# Side-chain replacements in a minibinder against an FeS cluster biogenesis domain-containing protein

Target, an FeS cluster biogenesis domain-containing protein: MNIRITDEAKAAIHRLEREDKKVIRIRGTMTNSCSIFVDVDLIWDTYNADDVVYEDEHLIVQMDSFTKDYTGDTLKLDYKTTGFSITTPSETLVYGLSIKK

Starting minibinder, 88 residues: HLKLEPLSRARVIFPKPGGPGEVKAYVERFKLEEDGEIKYIYNVLAIWYDDNGNEEKLPIEIISDRELSFEELDRIIREELEEYLRNQ

Modelled complex:
């Protein structure tokens, strides 16, 4: 898994009042049992070493195998005027996200 | 001849006018070819919950001679929803 987190996204995460080292999850969920549509969201999470896809001094990003299979091996996490966006090389998956509990 | 080609899907999320909560807009982008002309069609389903907790849906169709940015889509969808809510 190759994930790029832009400086804008890192800054937006670090403005949020929480612990010094932050753990977030990029989480895919099925929206309909008869469909392969997957909603991709950001959530606050607890550390799980098996799911780590990115780590630096202040941030851990985690994904499960289902979400990695859906998104493919390359993602960008960015921050825009209305919230976070998650983009693959071919398309934007979501625009305007906040980090959910 | 008429050809409609699906291109991409995305979610656009923004605060519900008058809050609380969020609007989730599911956007499908299509390329329409008609006799050598190309247009882009954005079929949008905006979903939110009203003050009573009832799920509300607003279908929005956007047709453009060019591809629209997500900033433009966000603005258009918000404006359409605000107009819809004013006419309630």

The site combined target strands around D39–D41 and E91–L97 with neighbouring loops. In the starting binder, R11 and I13 of strand 1 paired with the backbone of target L93 and Y95, while R9 lay against target F37. Strand 2 reached target D39 and K100, and the helix covered target T92 and Y95. All structures and binding effects here were computed, not measured.

## F70->W/D74->E

This variant was predicted to bind about as well as the starting design, which was kept. Binder W70 covered target T92 and Y95 as phenylalanine had, suggesting room for a larger ring. Binder E74 only grazed target T82 and Y95, whereas D74 had rested against Y95.

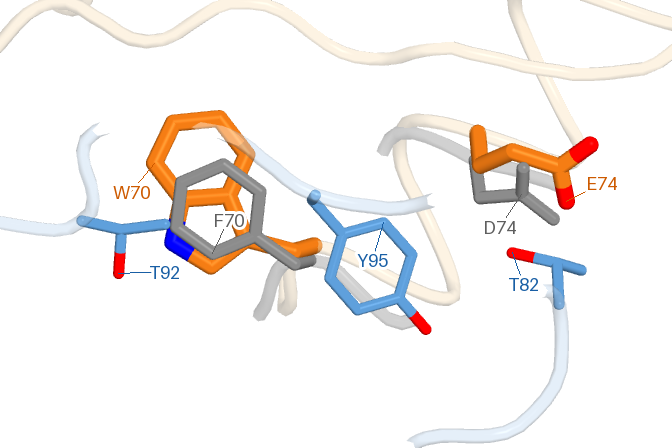
F70->W/D74->E beside target T82, T92 and Y95, with old side chains gray, new ones orange and target residues blue. Here and below, any dashes link polar atoms that lie close in one sampled model; the text counts only contacts that most of the models share.

## V12->A/E22->D/F70->L

In the prediction, this binder fell far short of the starting design. Binder V12 and F70 had contacted target Y95, and E22 had bonded to target S98 and K100. No reliable complex emerged. Shrinking all these side chains may have cost both packing and polar reach.

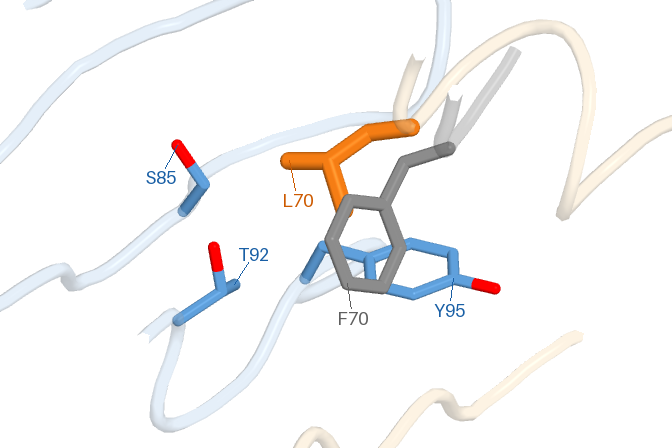
F70->L near target S85, T92 and Y95.

## R9->Q/L45->V/D74->Y

These replacements strengthened predicted binding and were carried forward. Binder Q9 stayed against target F37, and position 45 had no lasting target contact either way. Binder Y74 reached target T82 as well as Y95, while I13 and F14 also gained contact with T82. An aromatic ring plausibly suited this patch better than a short carboxylate, though its contribution was not isolated.

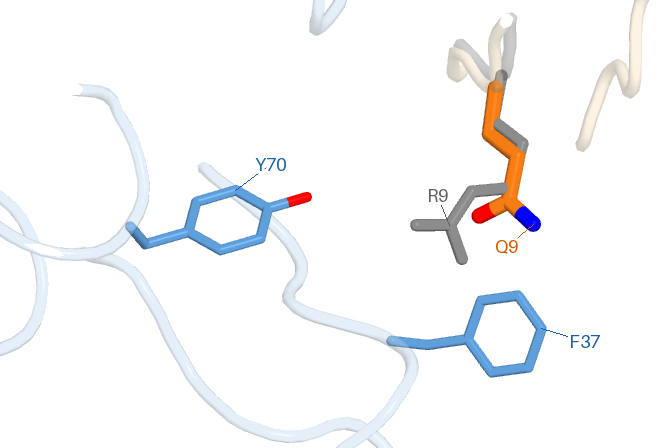
R9->Q near target F37 and Y70.

## I13->V/Y26->R

This pair amounted to a large downgrade in modelled binding. Binder I13 had paired with target Y95, and Y26 had hydrogen-bonded to target D39. The variant could not be placed with confidence, leaving the responsible replacement unclear.

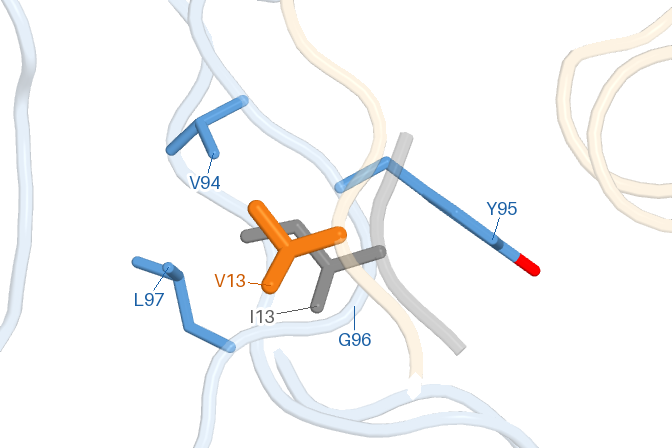
I13->V beside target V94, Y95, G96 and L97.

## I13->V/Y26->R/F70->W

Against the best design so far, this variant's computed binding was judged far worse. Binder V13 kept its backbone pairing, and W70 added a hydrogen bond to target T92. Binder R26, despite its complementary charge, lost tyrosine's bond to target D39 and lay against F37. That loss may have contributed, along with contacts lost at target T81, T82 and Y95.

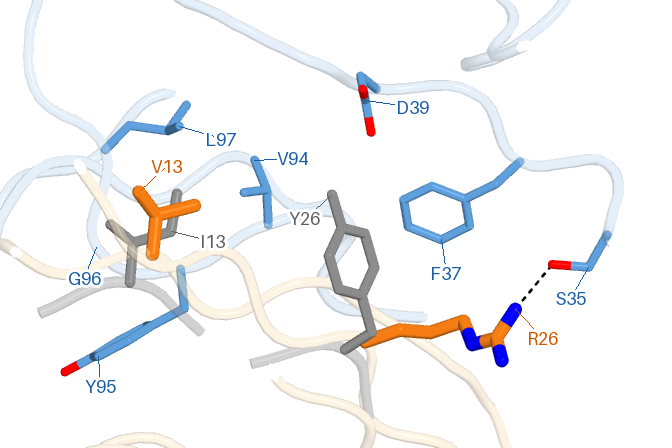
I13->V/Y26->R with target F37, D39, Y95 and L97.

## A10->F/R11->N/E71->K

This binder was predicted to underperform the best design so far by a wide margin. Binder A10 had skimmed target T92 and L93, R11 had formed salt bridges with target D39 and D41, and E71 had hydrogen-bonded to target T81 and Y95. Without a dependable pose, crowding by binder F10 or poor strand formation by N11 remained conjectures.

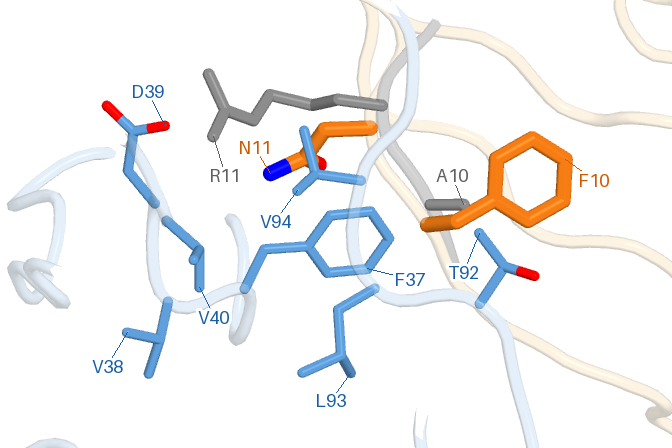
A10->F/R11->N near target F37, D39, T92 and L93.

## R11->I/E71->S

The pair improved predicted binding and was retained. Binder I11 preserved the backbone pairing and settled against target F37 and V94, a natural setting for a branched hydrophobic residue. Arginine's salt bridges to target D39 and D41 passed to binder K24, so the design apparently gained nonpolar packing while keeping the acids partnered. Binder S71 gave up glutamate's hydrogen bonds and only brushed target Y95.

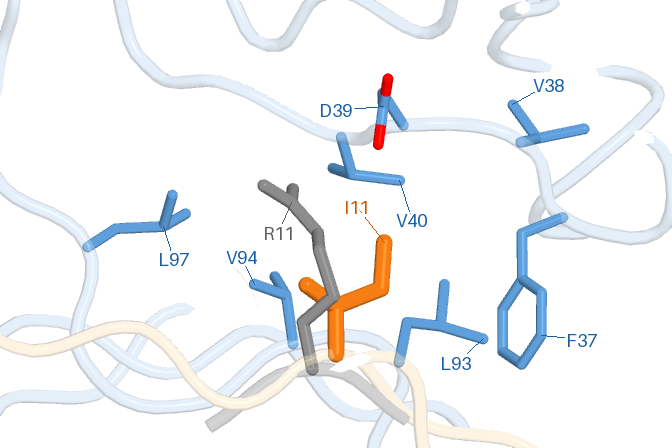
R11->I among target F37, D39, L93 and V94.

## I11->R/I13->V

In modelled binding, this was a steep downgrade. The binder's isoleucines had covered target F37, V94 and L97, and no trustworthy pose was found after their replacement. Thinning that hydrophobic cover was a possible cause.

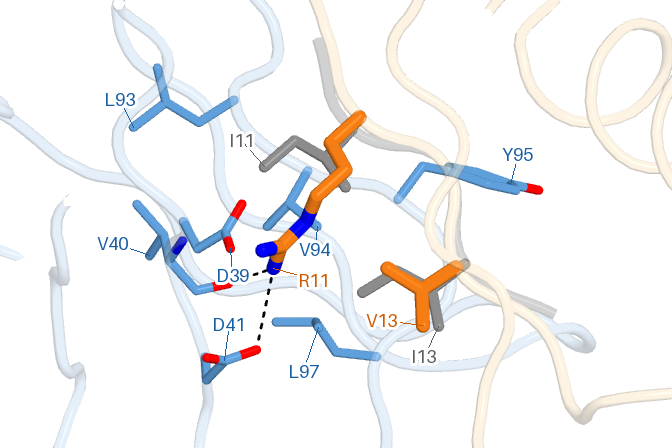
I11->R/I13->V with target D39, D41, V94 and L97.

## I13->V/K16->R

This variant's predicted binding was judged better, and it became the best design so far. Binder V13 kept the pairing with target Y95 and contact with L97 but let go of V94. Binder position 16, in a loop, made no steady contact before or after. Elsewhere, binder Y74 regained packing against target Y95, while K24 came near the like-charged target K100. These contacts did not clearly explain the gain, but valine was evidently tolerable at position 13.

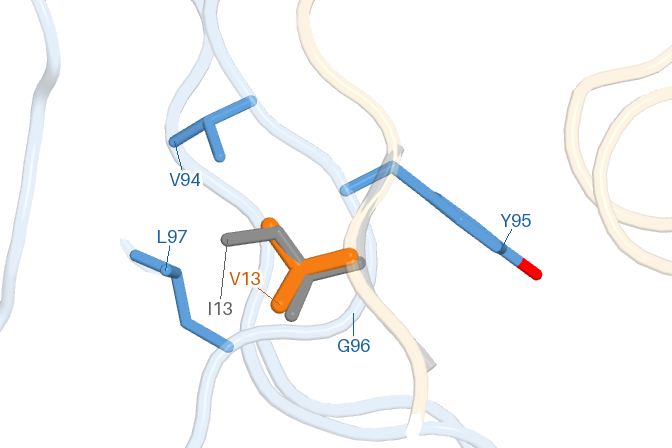
I13->V next to target V94, Y95, G96 and L97.

## A10->T/Y26->R

On assessment, this binder trailed the best design so far badly in predicted binding. Binder T10 gained a hydrogen bond to the backbone of target T92. However, R26 kept only target F37 from tyrosine's contacts with C34, F37 and D39, and binder I47 and E55 lost target S33. A looser hold on that loop probably outweighed the new bond.

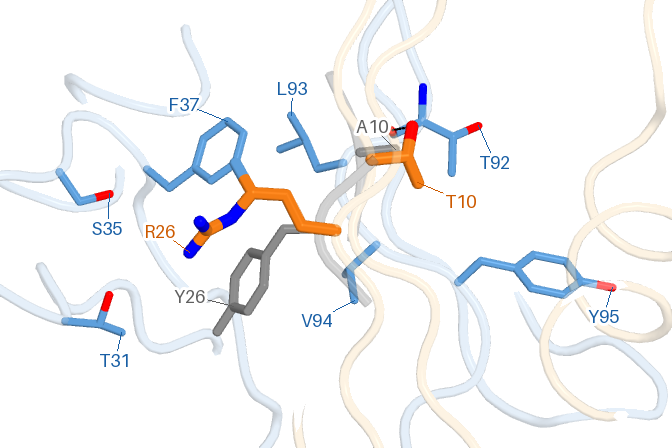
A10->T/Y26->R near target S35, F37, T92 and L93.

## I11->R/S71->E

Restoring these starting residues greatly weakened predicted binding. Binder R11 recovered its salt bridges to target D39 and D41 but left F37, while binder K24 lost target D41, Y26 lost target C34 and E28 lost target F37. Binder position 71 stayed marginal. Arginine seemed to compete with strand 2 for the acids.

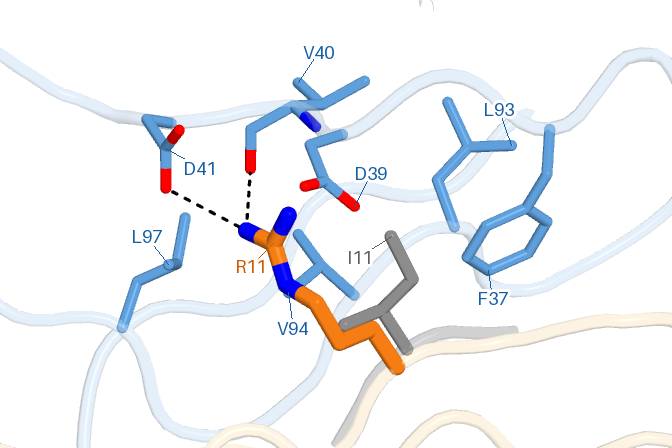
I11->R among target F37, D39, D41 and V94.

## V12->A/Y26->F

This pair counted as a major downgrade in computed binding, with no convincing bound arrangement. Binder V12 had only grazed target Y95, whereas F26 lacked the hydroxyl suited to bonding with target D39. That deletion, or alanine's weaker preference for strands, could have been responsible.

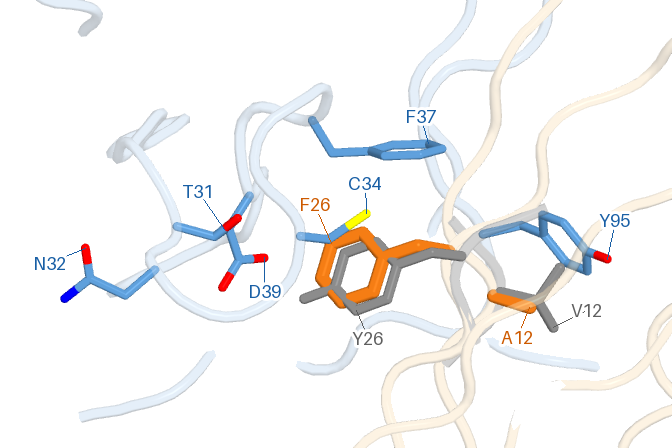
V12->A/Y26->F with target C34, F37, D39 and Y95.

## A10->G/E28->L

Compared with the best design so far, predicted binding was judged worse. Binder L28 met target I36 and F37 as glutamate had, and G10 remained as peripheral as alanine. The contacts offered no explanation, although glycine may have loosened the pairing strand.

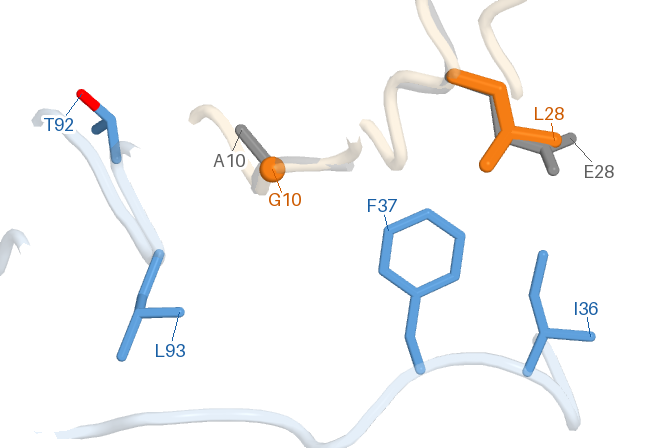
A10->G/E28->L beside target I36, F37, T92 and L93.

## Y26->F/I47->L/Y74->A

The modelled binder underperformed the best design so far. Binder F26 still lay against target C34 and F37 but lost D39, L47 scarcely reached target S33, and A74 gave up target T82 and Y95. Any of these losses could have mattered, and new contacts from binder K24 and K57 did not make up the difference.

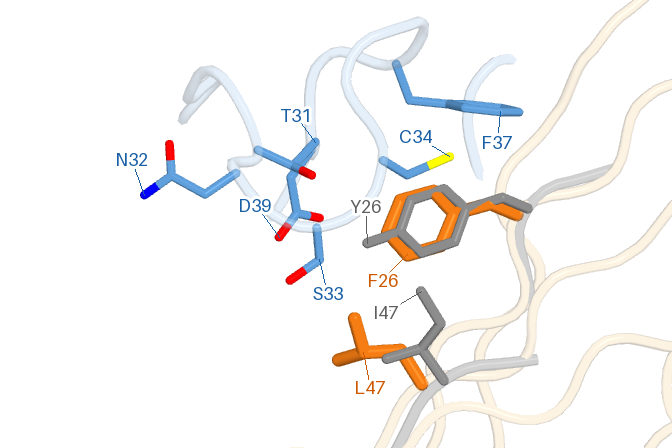
Y26->F/I47->L near target S33, C34, F37 and D39.

## Q9->R/Y26->R/I47->V

These replacements weakened expected binding. Binder R9 added contact with target I36, but R26 again held only target F37, and binder V47 and E55 disengaged from target S33. This again suggested that arginine could not stand in for tyrosine beside the loop.

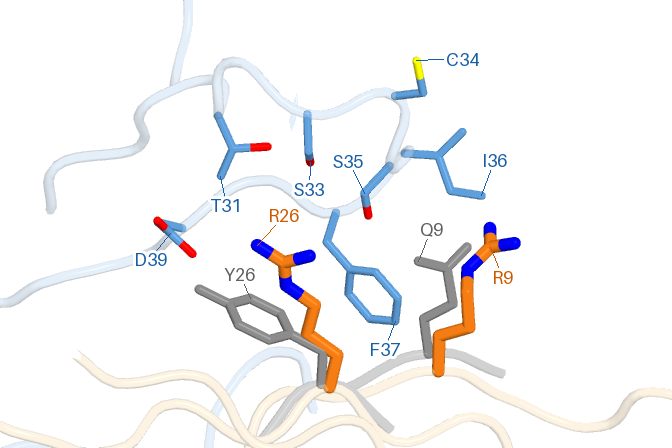
Q9->R/Y26->R with target C34, I36, F37 and D39.

## E55->H/F70->W

The prediction marked this as a severe downgrade, with the binder in a different pose. Binder E55 had hydrogen-bonded to target S33, whereas H55 bonded to the backbone of target D69 and G72. Binder W70 lost target T92 and Y95. Since tryptophan had been tolerated earlier, H55 was the likelier cause, though it was never tested alone.

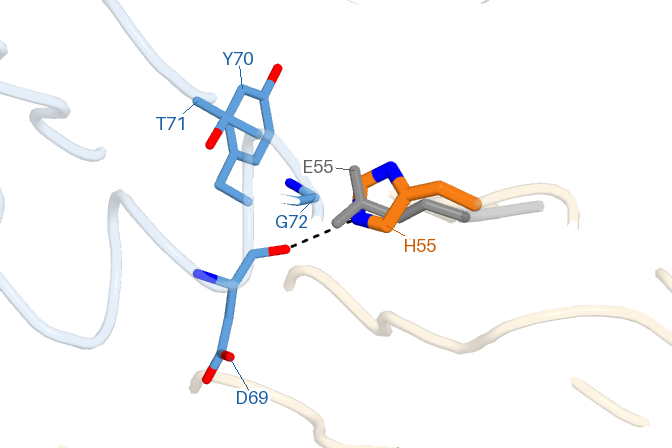
E55->H near target D69, Y70, T71 and G72, with the old binder laid onto the new pose.

## A10->G/I11->R/S71->E

This variant's computed binding was judged far below that of the best design so far. Binder G10 stayed peripheral and E71 moved against target Y95, while R11 traded target F37 for D39. Binder I47 and E55 lost target S33. Once more, a salt bridge from position 11 appeared a poor exchange for hydrophobic packing.

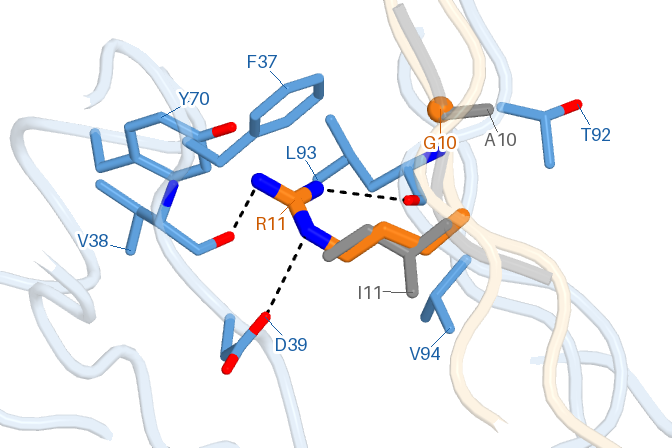
A10->G/I11->R among target F37, D39, T92 and V94.

## A10->L/E28->T/K57->Y

This binder was predicted to lag the best design so far. Binder L10 gained no firm contact from its size, T28 lost target I36 and barely reached F37, and both Y57 and I47 lost touch with target S33. Reduced coverage of the loop was a plausible cause.

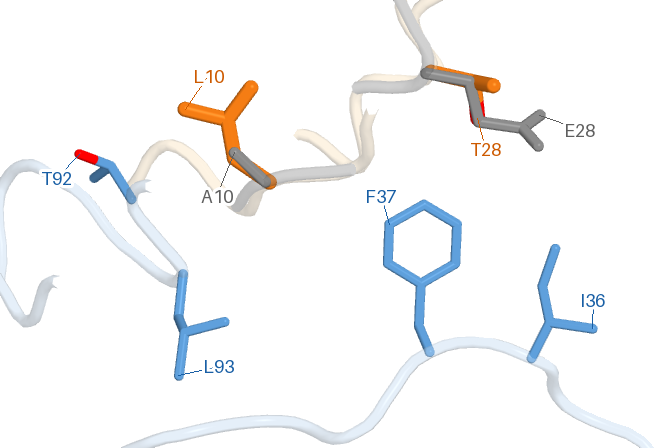
A10->L/E28->T beside target I36, F37, T92 and L93.

## R9->Q/R11->I/I13->V/K16->R/L45->V/E71->S/D74->Y

The best design overall carried these replacements. It was predicted to bind far better than the start, with a confidently modelled interface.

Final sequence: HLKLEPLSQAIVVFPRPGGPGEVKAYVERFKLEEDGEIKYIYNVVAIWYDDNGNEEKLPIEIISDRELSFSELYRIIREELEEYLRNQ

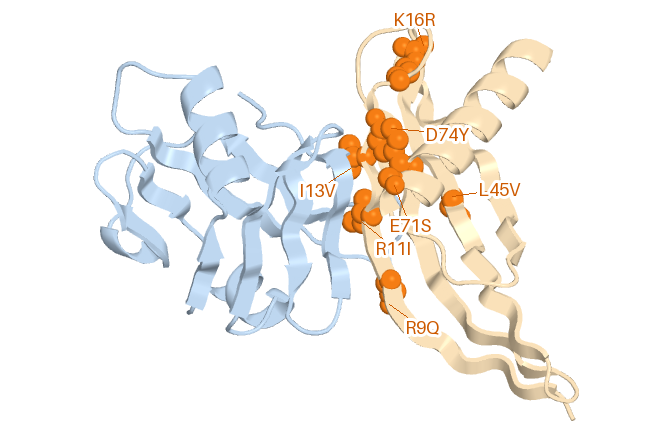
The final complex, with the target pale blue, the binder pale orange and side chains that differ from the start as orange spheres.

## What the predictions favored

The predictions favored a binder strand paired with the backbone of target L93 and Y95 and carrying branched hydrophobic side chains: I11 against target F37 and V94, and V13 against target L97. Charges were better placed on binder strand 2, where K24 met target D39 and D41, and E22 met target K100.

Tyrosine suited binder position 26, offering a ring to target C34 and F37 and a hydrogen bond to D39. Binder Q9, E28, I47 and E55 completed the hold on the target's S33–F37 loop. On the binder helix, aromatic F70 and Y74 covered target T82, T92 and Y95.

The predictions argued against returning arginine to binder position 11, replacing Y26 with arginine or phenylalanine, shrinking V12 or Y74 to alanine, and disturbing A10, E28, I47 or E55. Because every variant combined replacements, these single-position preferences remained inferences, best supported at positions 11 and 26.